# Substitutions at the interface between a nanobody and a HEPN domain-containing protein

The nanobody covers a largely helical surface on a HEPN domain-containing protein from Pseudomonadota. Segments near the two ends of the target chain form this surface, which mixes hydrophobic and charged side chains.

Target sequence, possibly one domain of the protein: MKPTLQAHLLERAASFLVMADHVAEPEARLCGEPLLQNVGYALELGLKALLVERGWDDDRCRIEVRHDIAKALGEAAKVGFVPAHPDLAALIATISPYYKRHGLSELVATGGLAMSPDQALAVTRSLLDQVRVSVTK

Starting nanobody (VHH) sequence: QVQLQESGGGLVQAGGSLRLSCAASGSLDIFSTMGWYRQAPGKEREFVAAIGYLGSTFYADSVKGRFTISRDNAKNTVYLQMNSLKPEDTAVYYCAVSDRLGSPFDYWGQGTQVTVSS

Folding the sequences together gives this model.
Amino acid sequence: MKPTLQAHLLERAASFLVMADHVAEPEARLCGEPLLQNVGYALELGLKALLVERGWDDDRCRIEVRHDIAKALGEAAKVGFVPAHPDLAALIATISPYYKRHGLSELVATGGLAMSPDQALAVTRSLLDQVRVSVTK
Amino acid sequence: QVQLQESGGGLVQAGGSLRLSCAASGSLDIFSTMGWYRQAPGKEREFVAAIGYLGSTFYADSVKGRFTISRDNAKNTVYLQMNSLKPEDTAVYYCAVSDRLGSPFDYWGQGTQVTVSS
Repeated sequence: MKPTLQAHLLERAASFLVMADHVAEPEARLCGEPLLQNVGYALELGLKALLVERGWDDDRCRIEVRHDIAKALGEAAKVGFVPAHPDLAALIATISPYYKRHGLSELVATGGLAMSPDQALAVTRSLLDQVRVSVTK
Repeated sequence: QVQLQESGGGLVQAGGSLRLSCAASGSLDIFSTMGWYRQAPGKEREFVAAIGYLGSTFYADSVKGRFTISRDNAKNTVYLQMNSLKPEDTAVYYCAVSDRLGSPFDYWGQGTQVTVSS
């Protein structure tokens, strides 16, 4: 099968989720920076895959969203996306300001995300599962 | 169920090259990820490289520029071309598969020994 842009973006998102699971510390109660960096990549690319499926092109994603995951979620909502996991919006709202400016170490240092590694992974997986349904129709 | 078989390990002098192969039996999803991990004696298993079904690649910093991962989907086979080998690369190399979208690496091969002599 020839890959579409949205399928390629979703593949990359999925691989970052696999990597996030790999770097999660088994005994950690809070998310570390390596985990959040990979979660951020997966969320960004997953939402871009959805936007592309709904008519965006790569240039629009690069120009209008870039690395702003919160912006990507907002645009997804405009085209009918409703998160299945109730914590997706909170996760994105918390990490996006730091992620987009390469400041995740600051978020981690303050303990600003009160979400466990398992919770962050589950929220991220829920997004990618939803996007897959759209992308592979 | 996915079954994995590694091959291509061996003894090589520092600066040399080896190519590892891992064939998967069973069905792999179009969003599956195949990868390589390694474990040296007395150390924890560490990530080496991974590749998605559509060709996205990931490398550990310690192997970037020296190792190349590739995948032949028709053969359900992943390869690891290892160049400029160092004694520190000595380890048992394991093939691993995430068989569906974003799942953890749940399927593992039995490993193949790579020994790099100085």

All structures and binding effects described here are computed predictions, not laboratory measurements. Residues are numbered sequentially along each chain rather than by an antibody scheme. Every substitution is in the binder, and each mutant is compared with the parent sequence, the best design up to that point.

## CDR1 and CDR2 along the target's N-terminal segment

I30T is predicted to diminish binding greatly. Binder I30, in CDR1, only grazes target M1 and R132, yet the threonine mutant cannot be placed reliably on the target. Such marginal contacts do not explain the result; a polar side chain may unsettle the loop itself. Isoleucine stays.

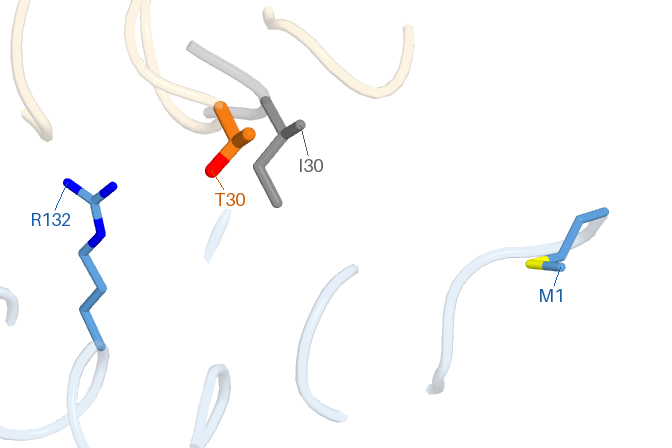
I30T beside target M1 and R132, with the old side chain in gray, the new one in orange and target residues in blue. Dashes in these pictures mark polar contacts in a single prediction; the discussion ignores those that don't recur across predictions.

With F58L, in CDR2, predicted affinity is higher. Phenylalanine rests against target S15 and F16, whereas leucine keeps only the F16 contact, and the hydrogen bond from binder T33 to target S15 also disappears. These losses leave the gain unexplained, although a smaller hydrophobic group may fit the helix more easily. F58L enters the parent sequence.

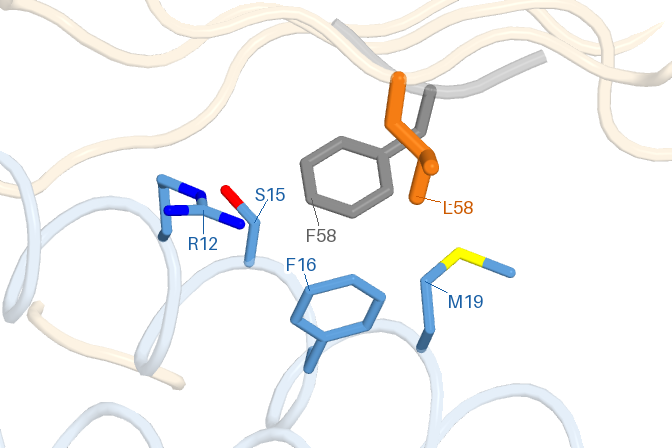
F58L with target R12, S15, F16 and M19.

T33I, in CDR1, is predicted to boost binding. Threonine, now without its hydrogen bond, merely brushes target S15 and V18, while isoleucine settles against A14 and S15. Binder L58 also gains contact with target M19, and binder S98 loses target V18. Exchanging an underused hydroxyl for more hydrocarbon plausibly fills the space over these small helix residues. T33I is carried forward.

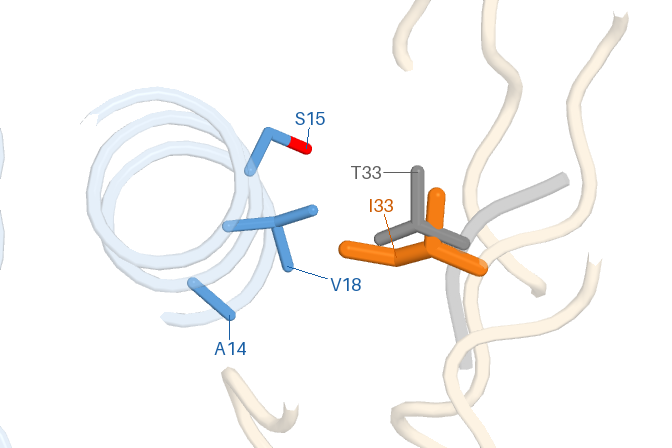
T33I with target A14, S15 and V18.

Predicted affinity is much lower for G52S. Binder G52, in CDR2, makes only glancing contact with target E11, and the mutant has no dependable binding orientation. Glycine has no side chain and allows unusual backbone angles, so serine may crowd or reshape the adjoining turn, which hydrogen-bonds to target E11. The substitution is dropped.

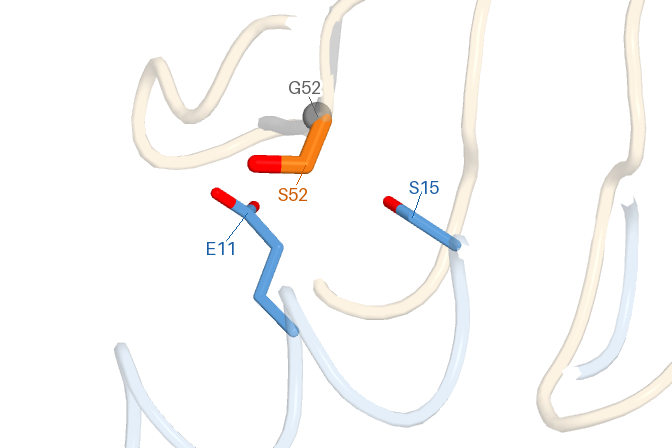
G52S laid onto the parent's pose, with target E11 and S15.

The I30Y mutant has far lower predicted affinity. In the current parent sequence, I30 lies against target M1; with tyrosine, the arrangement of the complex is uncertain. A bulky ring with a polar tip may fit poorly where an aliphatic group supports CDR1, and I30 is retained.

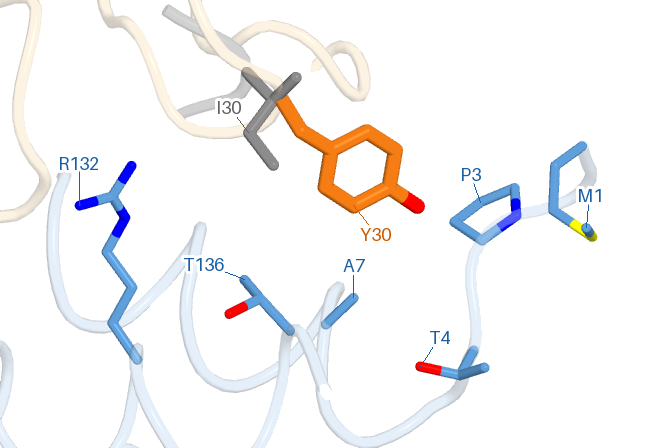
I30Y with target M1, P3, T4, A7, R132 and T136.

## CDR3 and the target's C-terminal arginines

F105Y, in CDR3, is predicted to diminish binding sharply. Both rings sit against target V18, so the contacts alone do not account for the difference. The added hydroxyl may be costly to shield from water in a nonpolar setting. Phenylalanine is kept.

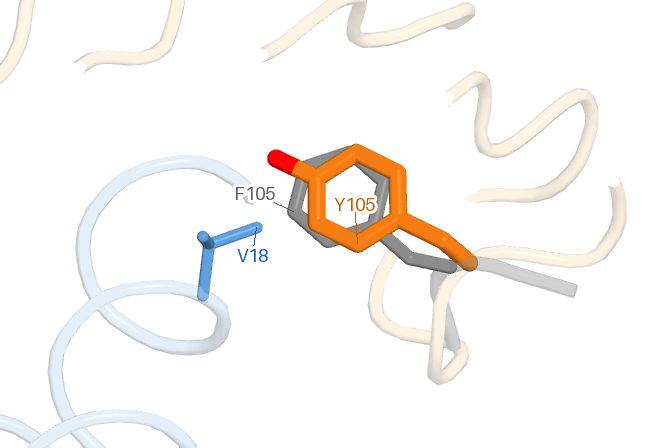
F105Y with target V18, the parent binder laid onto the mutant's pose.

For D29A, in CDR1, predicted affinity is much lower. Aspartate forms a salt bridge with target R132, whereas alanine makes no persistent contact with the target. Losing this charge pair is the likely cause, and D29 remains.

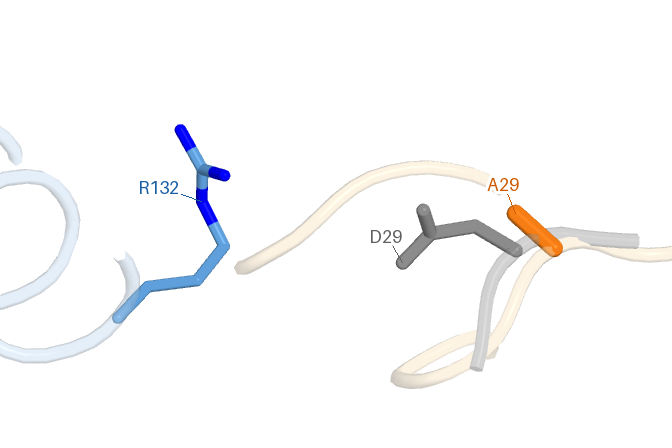
D29A with target R132.

R100G is predicted to diminish binding substantially. Binder R100, in CDR3, has no consistent partner on the target, yet the glycine mutant yields no reliable complex. Direct contacts offer no explanation. Glycine may loosen the loop that presents binder L101 and G102 to the target, or the lost charge may matter indirectly. The parent sequence stands.

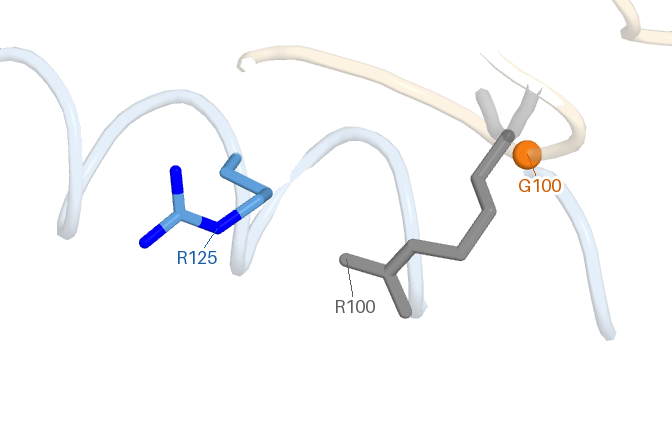
R100G with target R125.

## The loops around target E11 and R132

Y53K, in CDR2, gives higher predicted affinity. Both residues make a backbone hydrogen bond to target E11, while the neighboring binder L54 gains contact with target P3 and loses H8. A positive charge near the glutamate may help, although no salt bridge appears, and so may the repositioning of L54. Y53K joins the parent sequence.

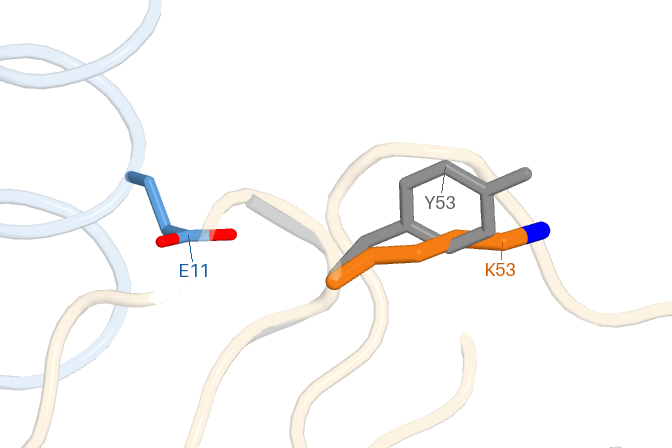
Y53K with target E11.

F31L is predicted to diminish binding greatly. In CDR1, the phenylalanine ring spans target L10, E11, R132 and T136, bridging both segments of the site. Leucine no longer reaches T136, and binder I33, L54 and L101 lose their contacts with target A14, P3 and L10, respectively. The ring therefore appears to help seat all three loops, and it is retained.

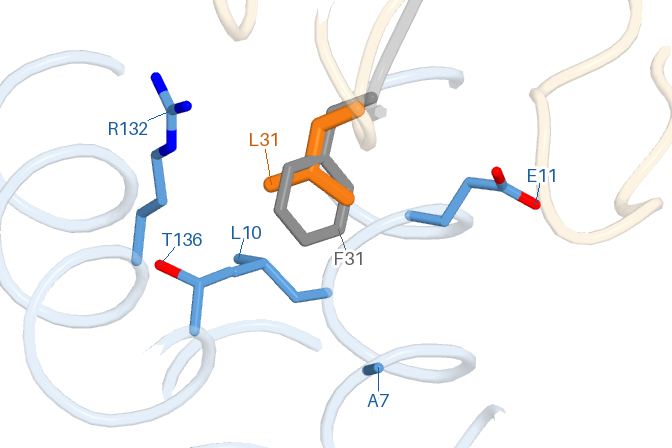
F31L with target A7, L10, E11, R132 and T136.

Predicted affinity is lower with D29S. The salt bridge to target R132 disappears, and serine finds no lasting contact in its place. Binder F31 picks up target M1, while binder L54 releases target P3. Together with the alanine mutant, this suggests that a small neutral residue, even a polar one, cannot replace the carboxylate. Aspartate stays.

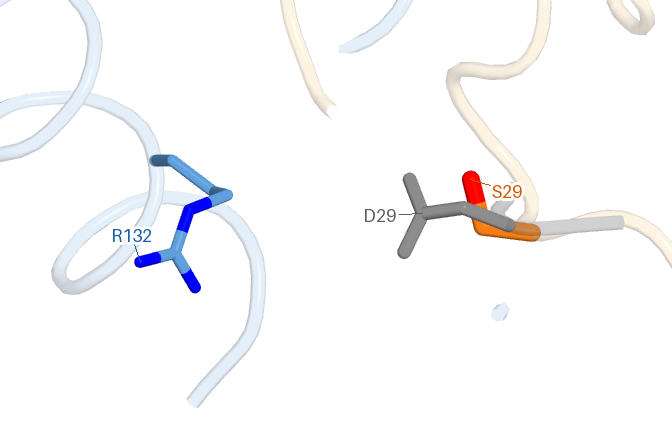
D29S with target R132.

G55R leaves predicted affinity about the same. Arginine preserves the backbone hydrogen bond that glycine makes to target E11. Elsewhere, binder framework residue Y37 gains a hydrogen bond to target H22, and binder S56 loses its packing against target E11. Position 55 seems to act through its main chain, with the long side chain adding little. The substitution is not adopted.

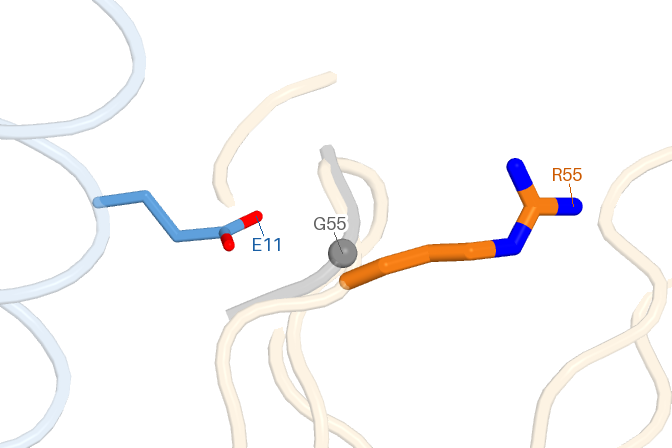
G55R with target E11.

G52K is predicted to diminish binding severely. In place of glycine's light contact with target E11, the model finds no well-defined placement for the binder. Although lysine complements glutamate in charge, room or backbone geometry probably matters more here. The parent sequence is unchanged.

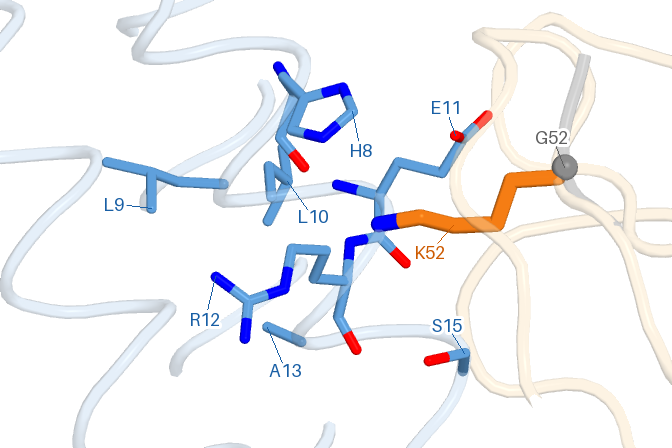
G52K laid onto the parent's pose, with target residues including H8, E11, R12 and S15.

For I30V, predicted affinity is essentially unchanged. Valine gives up isoleucine's contact with target M1 and only skims target E11 and R132, so the M1 contact appears dispensable. Valine resembles threonine in shape but lacks its hydroxyl, which points to a preference for compact aliphatic groups, though those two mutants have different parents. I30 is kept.

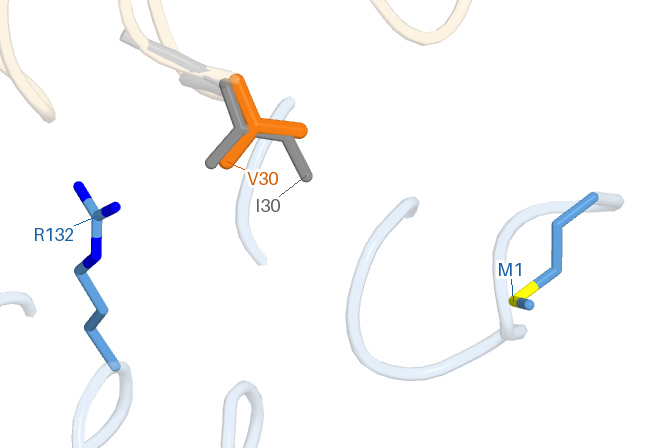
I30V with target M1 and R132.

## The helix face around target A14 and S15

G102A, in CDR3, is predicted to diminish binding. Alanine keeps the backbone hydrogen bond to target R125 and adds contacts with target A14 and L17. The added contacts do not explain the decline; the methyl group may crowd the helix or strain a turn suited to glycine. G102 remains.

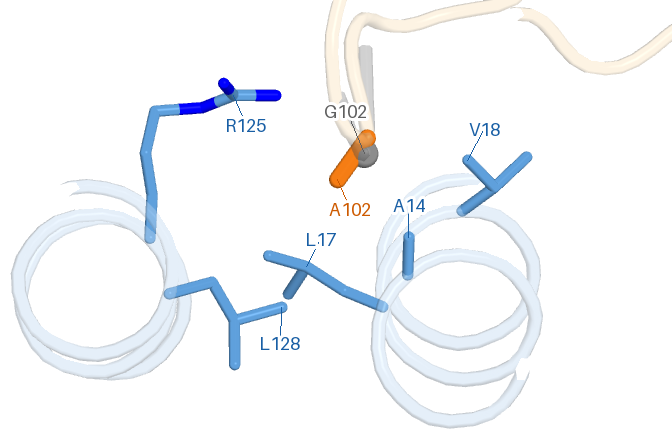
G102A with target A14, L17, V18, R125 and L128.

The G52V mutant has much lower predicted affinity. Glycine sits just within reach of target E11, whereas the valine mutant cannot be positioned with confidence. Valine branches next to the backbone and could distort the CDR2 turn. It is not carried forward.

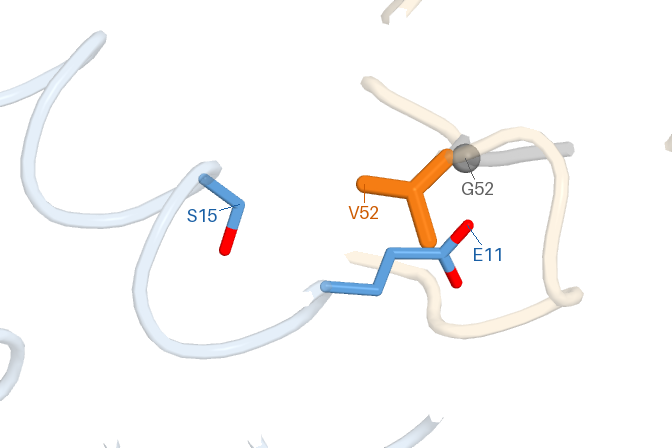
G52V laid onto the parent's pose, with target E11 and S15.

With G52Y, predicted affinity is far lower. Glycine's slight contact with target E11 again gives way to an uncertain complex. Small polar, charged, branched and aromatic replacements all fare alike, suggesting that the difficulty lies in having a side chain here at all. Glycine is retained.

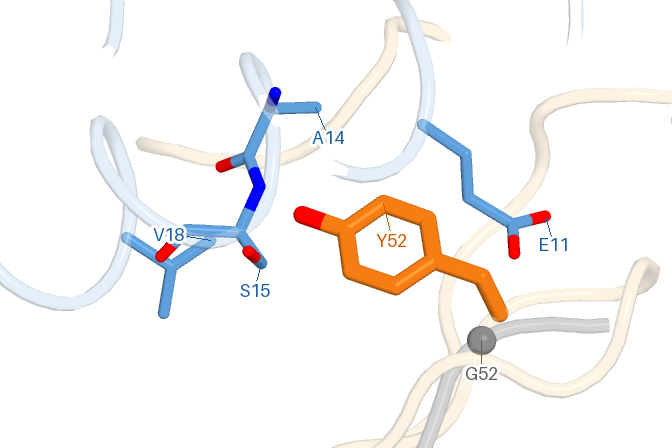
G52Y with target E11, A14, S15 and V18.

## The interface as a whole

The best design combines T33I, Y53K and F58L. Its predicted affinity is much higher than that of the starting nanobody, and its interface is modelled with confidence.

Final sequence: QVQLQESGGGLVQAGGSLRLSCAASGSLDIFSIMGWYRQAPGKEREFVAAIGKLGSTLYADSVKGRFTISRDNAKNTVYLQMNSLKPEDTAVYYCAVSDRLGSPFDYWGQGTQVTVSS

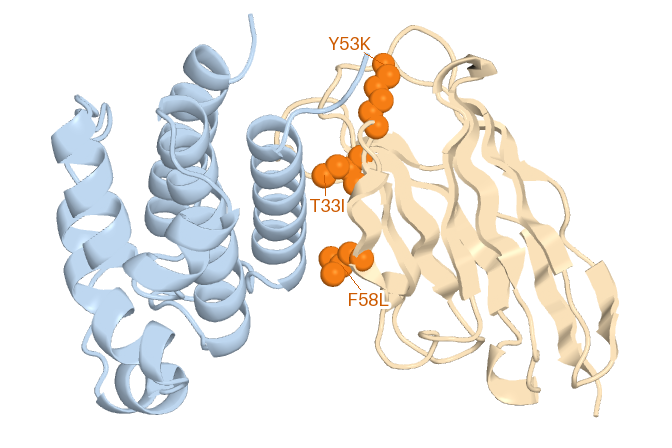
The final complex, with the target in pale blue, the binder in pale orange and the side chains changed by T33I, Y53K and F58L as orange spheres.

In CDR1, the predictions favor an acidic residue at position 29 to pair with target R132, a compact aliphatic residue at 30, phenylalanine at 31 to span target L10, E11, R132 and T136, and isoleucine at 33 over target A14 and S15.

In CDR2, binder residues 53 to 56 hold target E11 through backbone hydrogen bonds. Lysine is favored over tyrosine at 53, arginine is tolerated at 55, and leucine is favored over phenylalanine at 58, against target F16. In CDR3, binder L101 covers target L10, A14, L128 and R132, G102 hydrogen-bonds to target R125, and F105 meets target V18. Framework residues Y37 and F47 extend the interface to target H22 and M19, although they, like binder L54 and L101, are untested by substitution.

The predictions disfavor neutralizing binder D29, placing polar or bulky groups at 30, shrinking F31, introducing glycine at 100 and adding a hydroxyl to F105. They also favor keeping glycine at 102 and especially at 52, where the modelled interface appears to depend on having no side chain.